# A minibinder for an Ermolyevavirinae phosphohydrolase

An arginine near the C-terminus was the most distinctive residue of the site, offering both a charged tip and a long, nonpolar stem. It belonged to a largely helical surface of the target, a phosphohydrolase from Ermolyevavirinae, possibly one domain of the full protein.

Target sequence: MKIEKLEHLLTTAEQWAKDLHHGQTYAFGDDYFEAHIKEVEKTVIELTRSDSYTRTDRYLARIVALLHDAVEDTDCTIAEIQRTFGTRIAQCVMNLTKVDKESWESQWSRATRDPISLVGKKADIMVNLRVSLANNRVNLIEKYTTGLRYLSL

Starting binder, 71 residues: MSDLFRIFARYLIEYAEKVVDNLPDNREQFERLLRIVRAFQEEMRRRGDLSPEMDEAFDRIIERLEEALSR

The two are predicted to dock like this:
Amino acid sequence: MKIEKLEHLLTTAEQWAKDLHHGQTYAFGDDYFEAHIKEVEKTVIELTRSDSYTRTDRYLARIVALLHDAVEDTDCTIAEIQRTFGTRIAQCVMNLTKVDKESWESQWSRATRDPISLVGKKADIMVNLRVSLANNRVNLIEKYTTGLRYLSL
Amino acid sequence: MSDLFRIFARYLIEYAEKVVDNLPDNREQFERLLRIVRAFQEEMRRRGDLSPEMDEAFDRIIERLEEALSR
């Protein structure tokens, strides 16, 4: 895929995430897009610096990071994502969307189905762990520390 | 990845120090924190990402938590 197409999709994903999460709040009442979504994107940038990721993979990881909560937390559907961003990005978002009554291990295992959803979940966990530490949320600290250990191979 | 992992290790150590030094005794909270800290130290050792300074910091917090739980 040409770099110009990837840059266009990235810009589109950022605008979608900003619009879809408008008015949502994260920990401490912070804006959800700025405090969580953008932080997850920044974290995948760091996690994908190694030579094992192609330039295309780095763009895909950022796009998936921006969209990772779109289906879970808004009216956005997997079909809408697939139509605009294609099948792989939609599948990665689906891998990251919680299924009702799913165990933590099942959720983490599903993320491993694609390297892009895997790195997206790692980033999501790291952002949430930082906030959980700042908020003294011991149950969440345990959850996200366990997830980081499960996935950080 | 190792830089982010080290940053979280530092945050976990600072959090554990705050809990032990400044919060009222809560056996359940101390037990859970001890499990978390031990597991994270073990994983960092396994990955080879643990500096001697950080390893000593983890050991100190574990000892303080064990001491608090022995009361």

All structures and binding changes here were computed, and none was measured in the lab. Each design carried one mutation and was compared with the parent, the best design up to that point.

## The middle of binder helix 2

The first mutation was p.Arg32Leu. The starting binder had no reliable docked position, so Arg32 had no assignable contacts. Predicted affinity for the target fell. The variant also lacked a dependable pose, leaving no contacts to explain the drop.

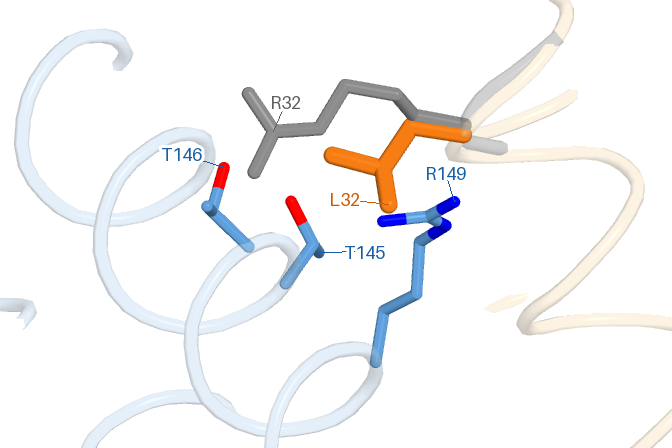
Binder p.Arg32Leu, with the old binder overlaid on the new pose, near target Thr145, Thr146 and Arg149 (old side chain gray, new orange, target blue). Only one of the repeated predictions is pictured each time, with dashes for its possible hydrogen bonds; the text counts only contacts that most of the models share.

One turn along, p.Arg35Tyr replaced another arginine whose partners were unknown. This mutation was predicted to weaken binding. Again the binder found no convincing placement, and the cause remained unclear.

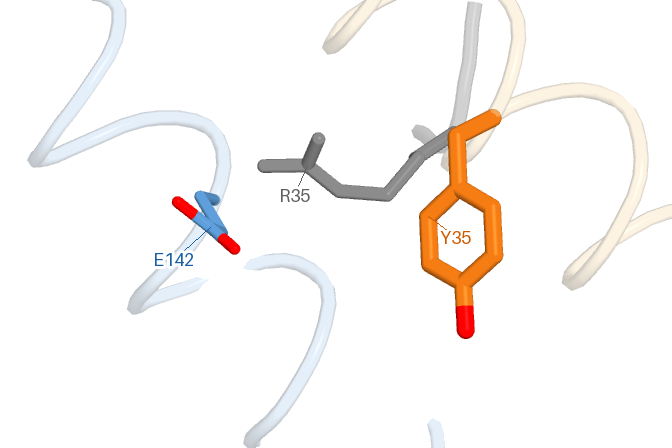
Binder p.Arg35Tyr with target Glu142.

The mutation p.Glu43Phe exchanged an acid, likewise without defined contacts, for an aromatic ring. The change greatly helped predicted binding, and this design became the parent. The binder now docked, with Phe43 against target Arg149 and Ser152. The ring probably supplied an anchor, since a flat, nonpolar face can rest along an arginine side chain.

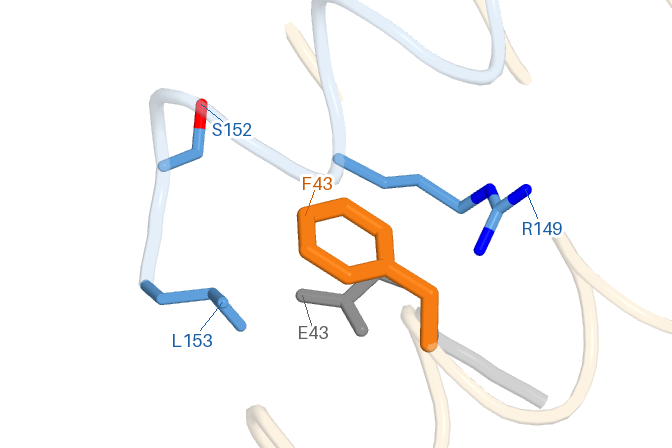
Binder p.Glu43Phe with target Arg149, Ser152 and Leu153.

Next came p.Ala39Asp, at an alanine that just grazed target Arg149. The modeled complex suggested much looser binding than the parent's. Asp39 still only grazed the arginine and formed no salt bridge. Binder Phe43 lost target Ser152, while binder Phe8 moved from target Arg130 to Leu148 and binder Tyr11 picked up Arg130. An unpaired charge had plausibly disturbed the fit.

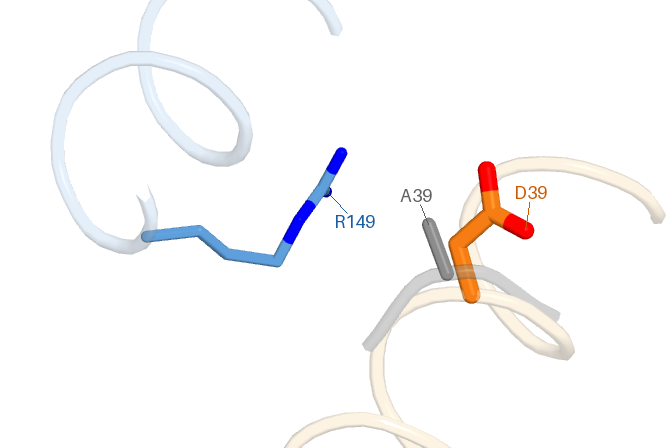
Binder p.Ala39Asp with target Arg149.

In the docked parent, binder Arg32 lay against target Val138 and Glu142 and formed a salt bridge with the latter. After p.Arg32Phe, predicted affinity was sharply reduced. The binder no longer had a reliable pose. Like leucine earlier, phenylalanine could not pair with an acid, which suggested that this position needed its charge.

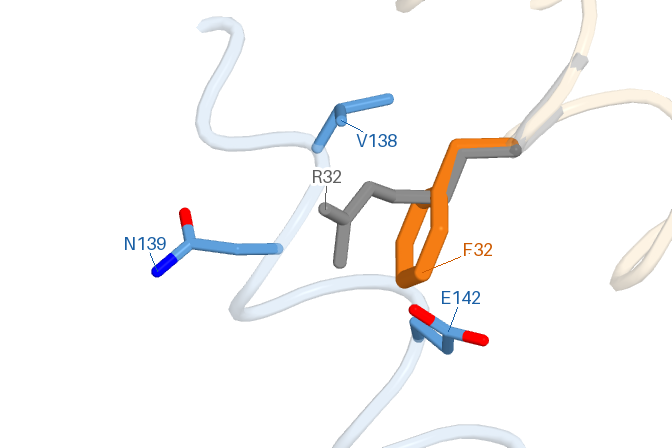
Binder p.Arg32Phe, overlaid on the parent's pose, with target Val138, Asn139 and Glu142.

## The two ends of helix 2

Near the start of the helix, p.Gln29Lys replaced a glutamine that hydrogen-bonded to target Asn136 and leaned on Val138. The mutation strengthened predicted binding and was carried forward. Lys29 kept both contacts, and farther along, binder Phe40 gained target Leu148. A small adjustment of the helix may have contributed, but the local contacts did not explain the gain.

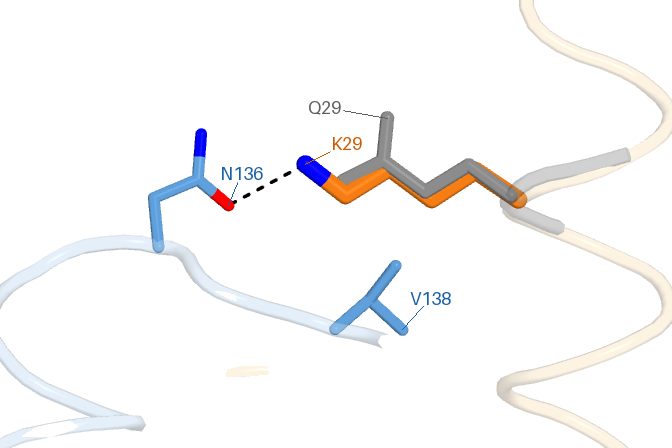
Binder p.Gln29Lys with target Asn136 and Val138.

At the other end, p.Arg47Ile altered a residue that brushed target Ser152. The change helped binding in the model, giving a new parent. Ile47 only skimmed Ser152 and Leu153, but binder Phe43 and Arg46 both now packed against Leu153, while binder Met1 lost target Leu47. The shorter, nonpolar side chain probably let its neighbors close around the target's terminal leucine.

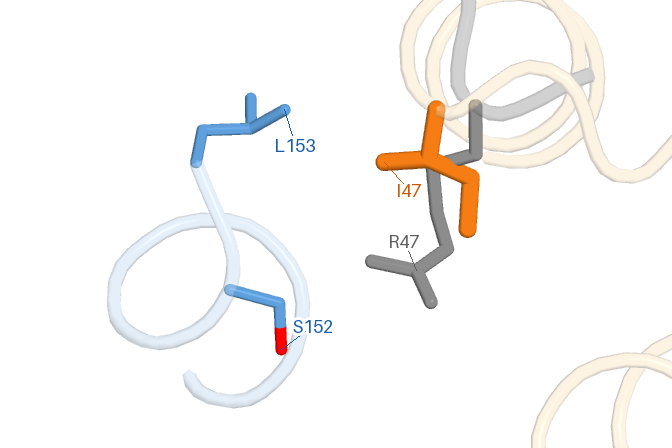
Binder p.Arg47Ile with target Ser152 and Leu153.

## The two helices and their connecting loop

On helix 1, p.Leu4Thr shortened a leucine that rested on target Glu46, Leu47 and Met126. The model suggested that this loosened binding substantially. Thr4 reached only Met126. Binder Met1 regained target Leu47, but binder Phe5 lost Met126 and binder Phe40 lost Thr145. Threonine was probably too small and polar to fill the space, with effects that spread to both helices.

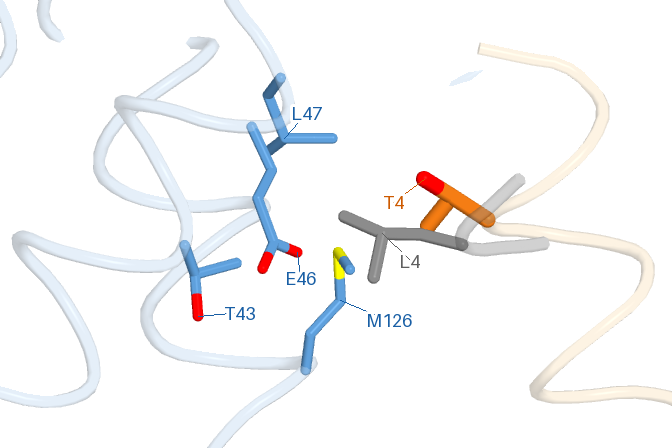
Binder p.Leu4Thr with target Thr43, Glu46, Leu47 and Met126.

Back on helix 2, p.Phe43Arg replaced the ring lying against target Arg149, Ser152 and Leu153. Computed affinity dropped steeply. No dependable pose remained. Arginine would have put a positive charge beside Arg149, but glutamate had not supported docking either, so the loss of nonpolar packing was the likelier common cause.

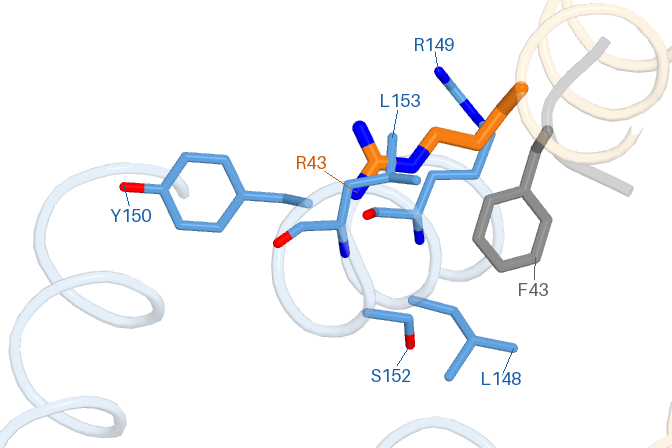
Binder p.Phe43Arg, overlaid on the parent's pose, with target Leu148, Arg149, Tyr150, Ser152 and Leu153.

In the connecting loop, p.Leu23Pro changed a residue with no persistent target contact. It left predicted binding about as it was, and the parent was retained. Pro23 also stayed clear of the target, and the loop apparently accommodated its restricted backbone.

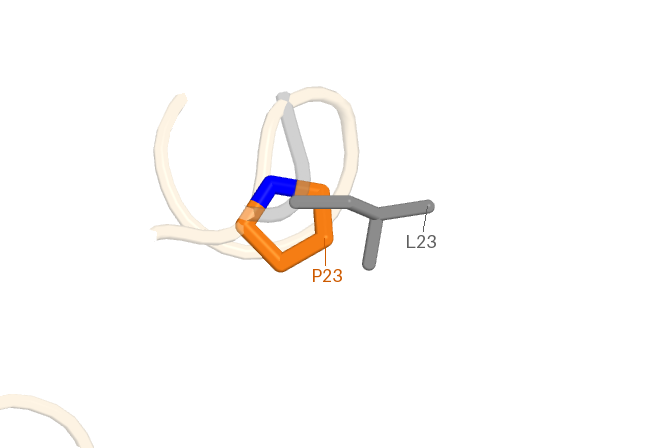
Binder p.Leu23Pro, with no target residue near enough to draw.

The mutation p.Lys29Leu removed the amine from a position that hydrogen-bonded to target Asn136 and touched Val138. The change was roughly neutral for predicted binding and was not kept. Leu29 held on to Val138 without the hydrogen bond, and binder Arg32 lost its packing against target Glu142. Neither the hydrogen bond nor the charge at position 29 therefore seemed essential.

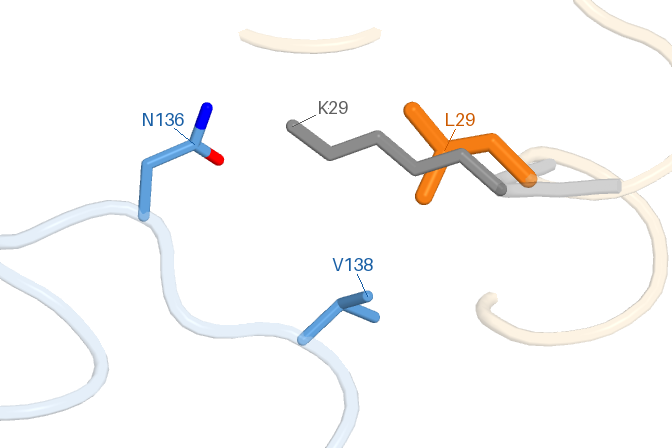
Binder p.Lys29Leu with target Asn136 and Val138.

With p.Phe43Tyr, a single hydroxyl was added to the ring that contacted target Arg149, Ser152 and Leu153. The modeling pointed to far looser binding than the parent's. The binder again lost its reliable placement. Aromatic character alone was thus insufficient, perhaps because the spot had no room for a hydroxyl or no partner for it. All three polar alternatives to Phe43 had left docking uncertain.

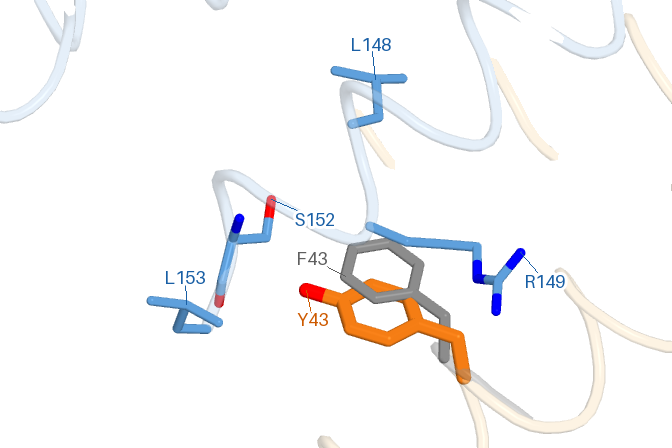
Binder p.Phe43Tyr with target Leu148, Arg149, Ser152 and Leu153.

## Around target Met126, Glu142 and Ser152

On helix 1, p.Phe8Met replaced a ring that sat against target Met126, Leu129 and Arg130. Predicted affinity was essentially unchanged, and the parent stayed. Met8 kept Met126 and Leu129 but lost Arg130. Nonpolar bulk seemed to matter more here than a ring.

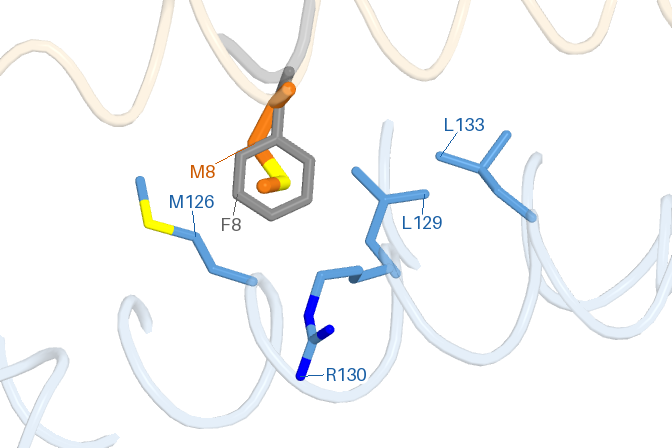
Binder p.Phe8Met with target Met126, Leu129, Arg130 and Leu133.

On helix 2, p.Arg35Leu replaced the second arginine that formed a salt bridge with target Glu142. The mutation weakened predicted binding severely. Leu35 made no lasting contact, binder Arg32 lost its packing on Glu142, and binder Ala39 came away from target Arg149. Together with the earlier tyrosine, this suggested that a long, positive side chain helped hold this stretch against the target.

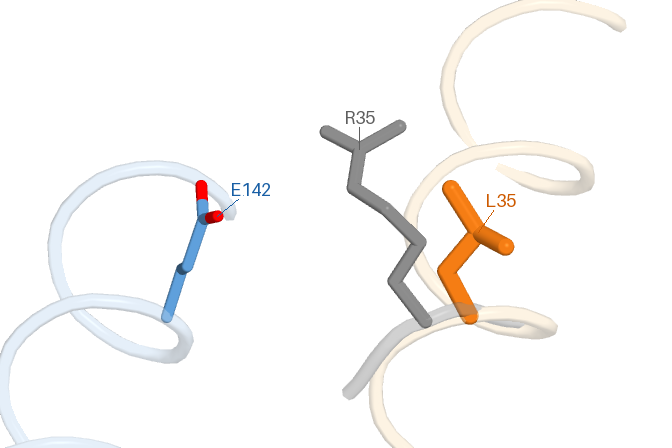
Binder p.Arg35Leu with target Glu142.

The mutation p.Ile47Gln put a polar amide where isoleucine had lightly touched target Ser152 and Leu153. The change hurt predicted binding. Gln47 brushed only Ser152, binder Phe43 and Arg46 both lost Leu153, and binder Tyr11 lost target Arg130. Glutamine resembled the original arginine in this respect, supporting the inference that a compact, nonpolar residue helped its neighbors pack.

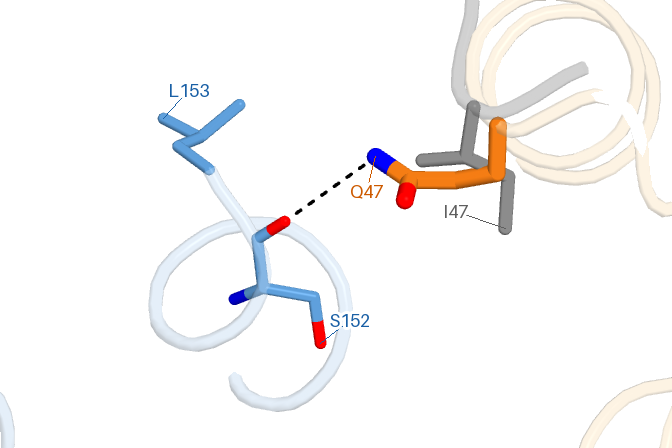
Binder p.Ile47Gln with target Ser152 and Leu153.

On helix 1, p.Phe5Val shrank a side chain that spanned target Met126, Leu148 and Ser152. The modeled complex indicated looser binding than the parent's. Val5 made only a glancing contact with Ser152, and binder Tyr11 lost target Arg130. Valine was nonpolar but probably too short to bridge the two target helices.

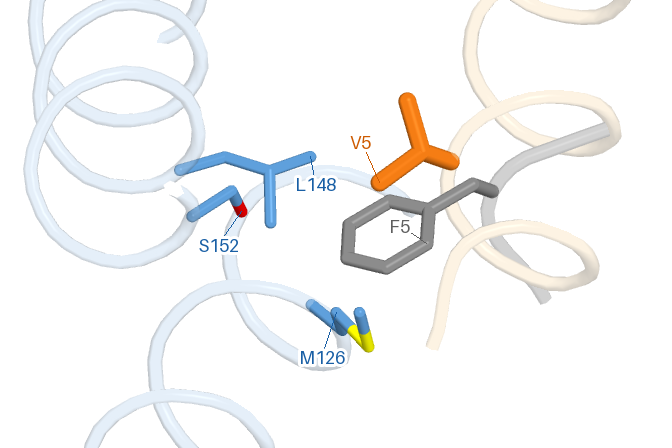
Binder p.Phe5Val with target Met126, Leu148 and Ser152.

## The interface as a whole

The best design combined p.Glu43Phe, p.Gln29Lys and p.Arg47Ile. It had a confidently modeled interface and far better predicted binding than the starting binder.

Final binder: MSDLFRIFARYLIEYAEKVVDNLPDNREKFERLLRIVRAFQEFMRRIGDLSPEMDEAFDRIIERLEEALSR

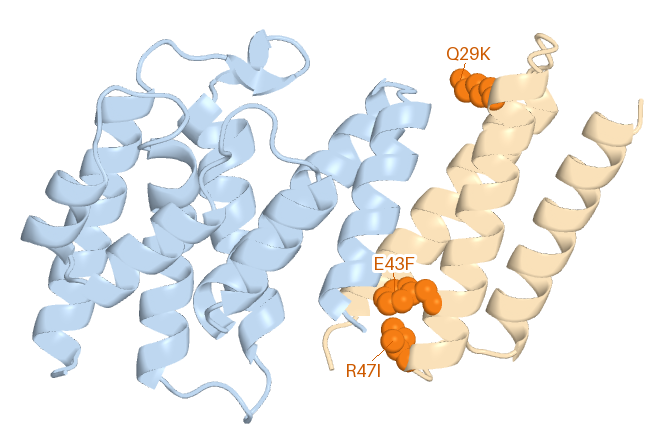
The final complex, with the target pale blue, the binder pale orange and the side chains that differ from the start as orange spheres.

The predictions favored a nonpolar core with charge pairing beside it. On binder helix 2, they called for phenylalanine at 43 against target Arg149, Ser152 and Leu153, isoleucine nearby at 47, and arginines at 32 and 35 facing target Glu142. On helix 1, they favored large nonpolar residues at 4 and 5 around target Met126. Binder Tyr11, Tyr15, Ile36, Phe40 and Arg46 also lined the interface, but were never varied.

There was room for methionine at binder position 8, proline at 23, and either lysine or leucine at 29. The changes to avoid, according to the predictions, were polar or charged groups at 43 and 47, aspartate at 39, smaller side chains at 4 and 5, and the loss of either arginine paired with target Glu142.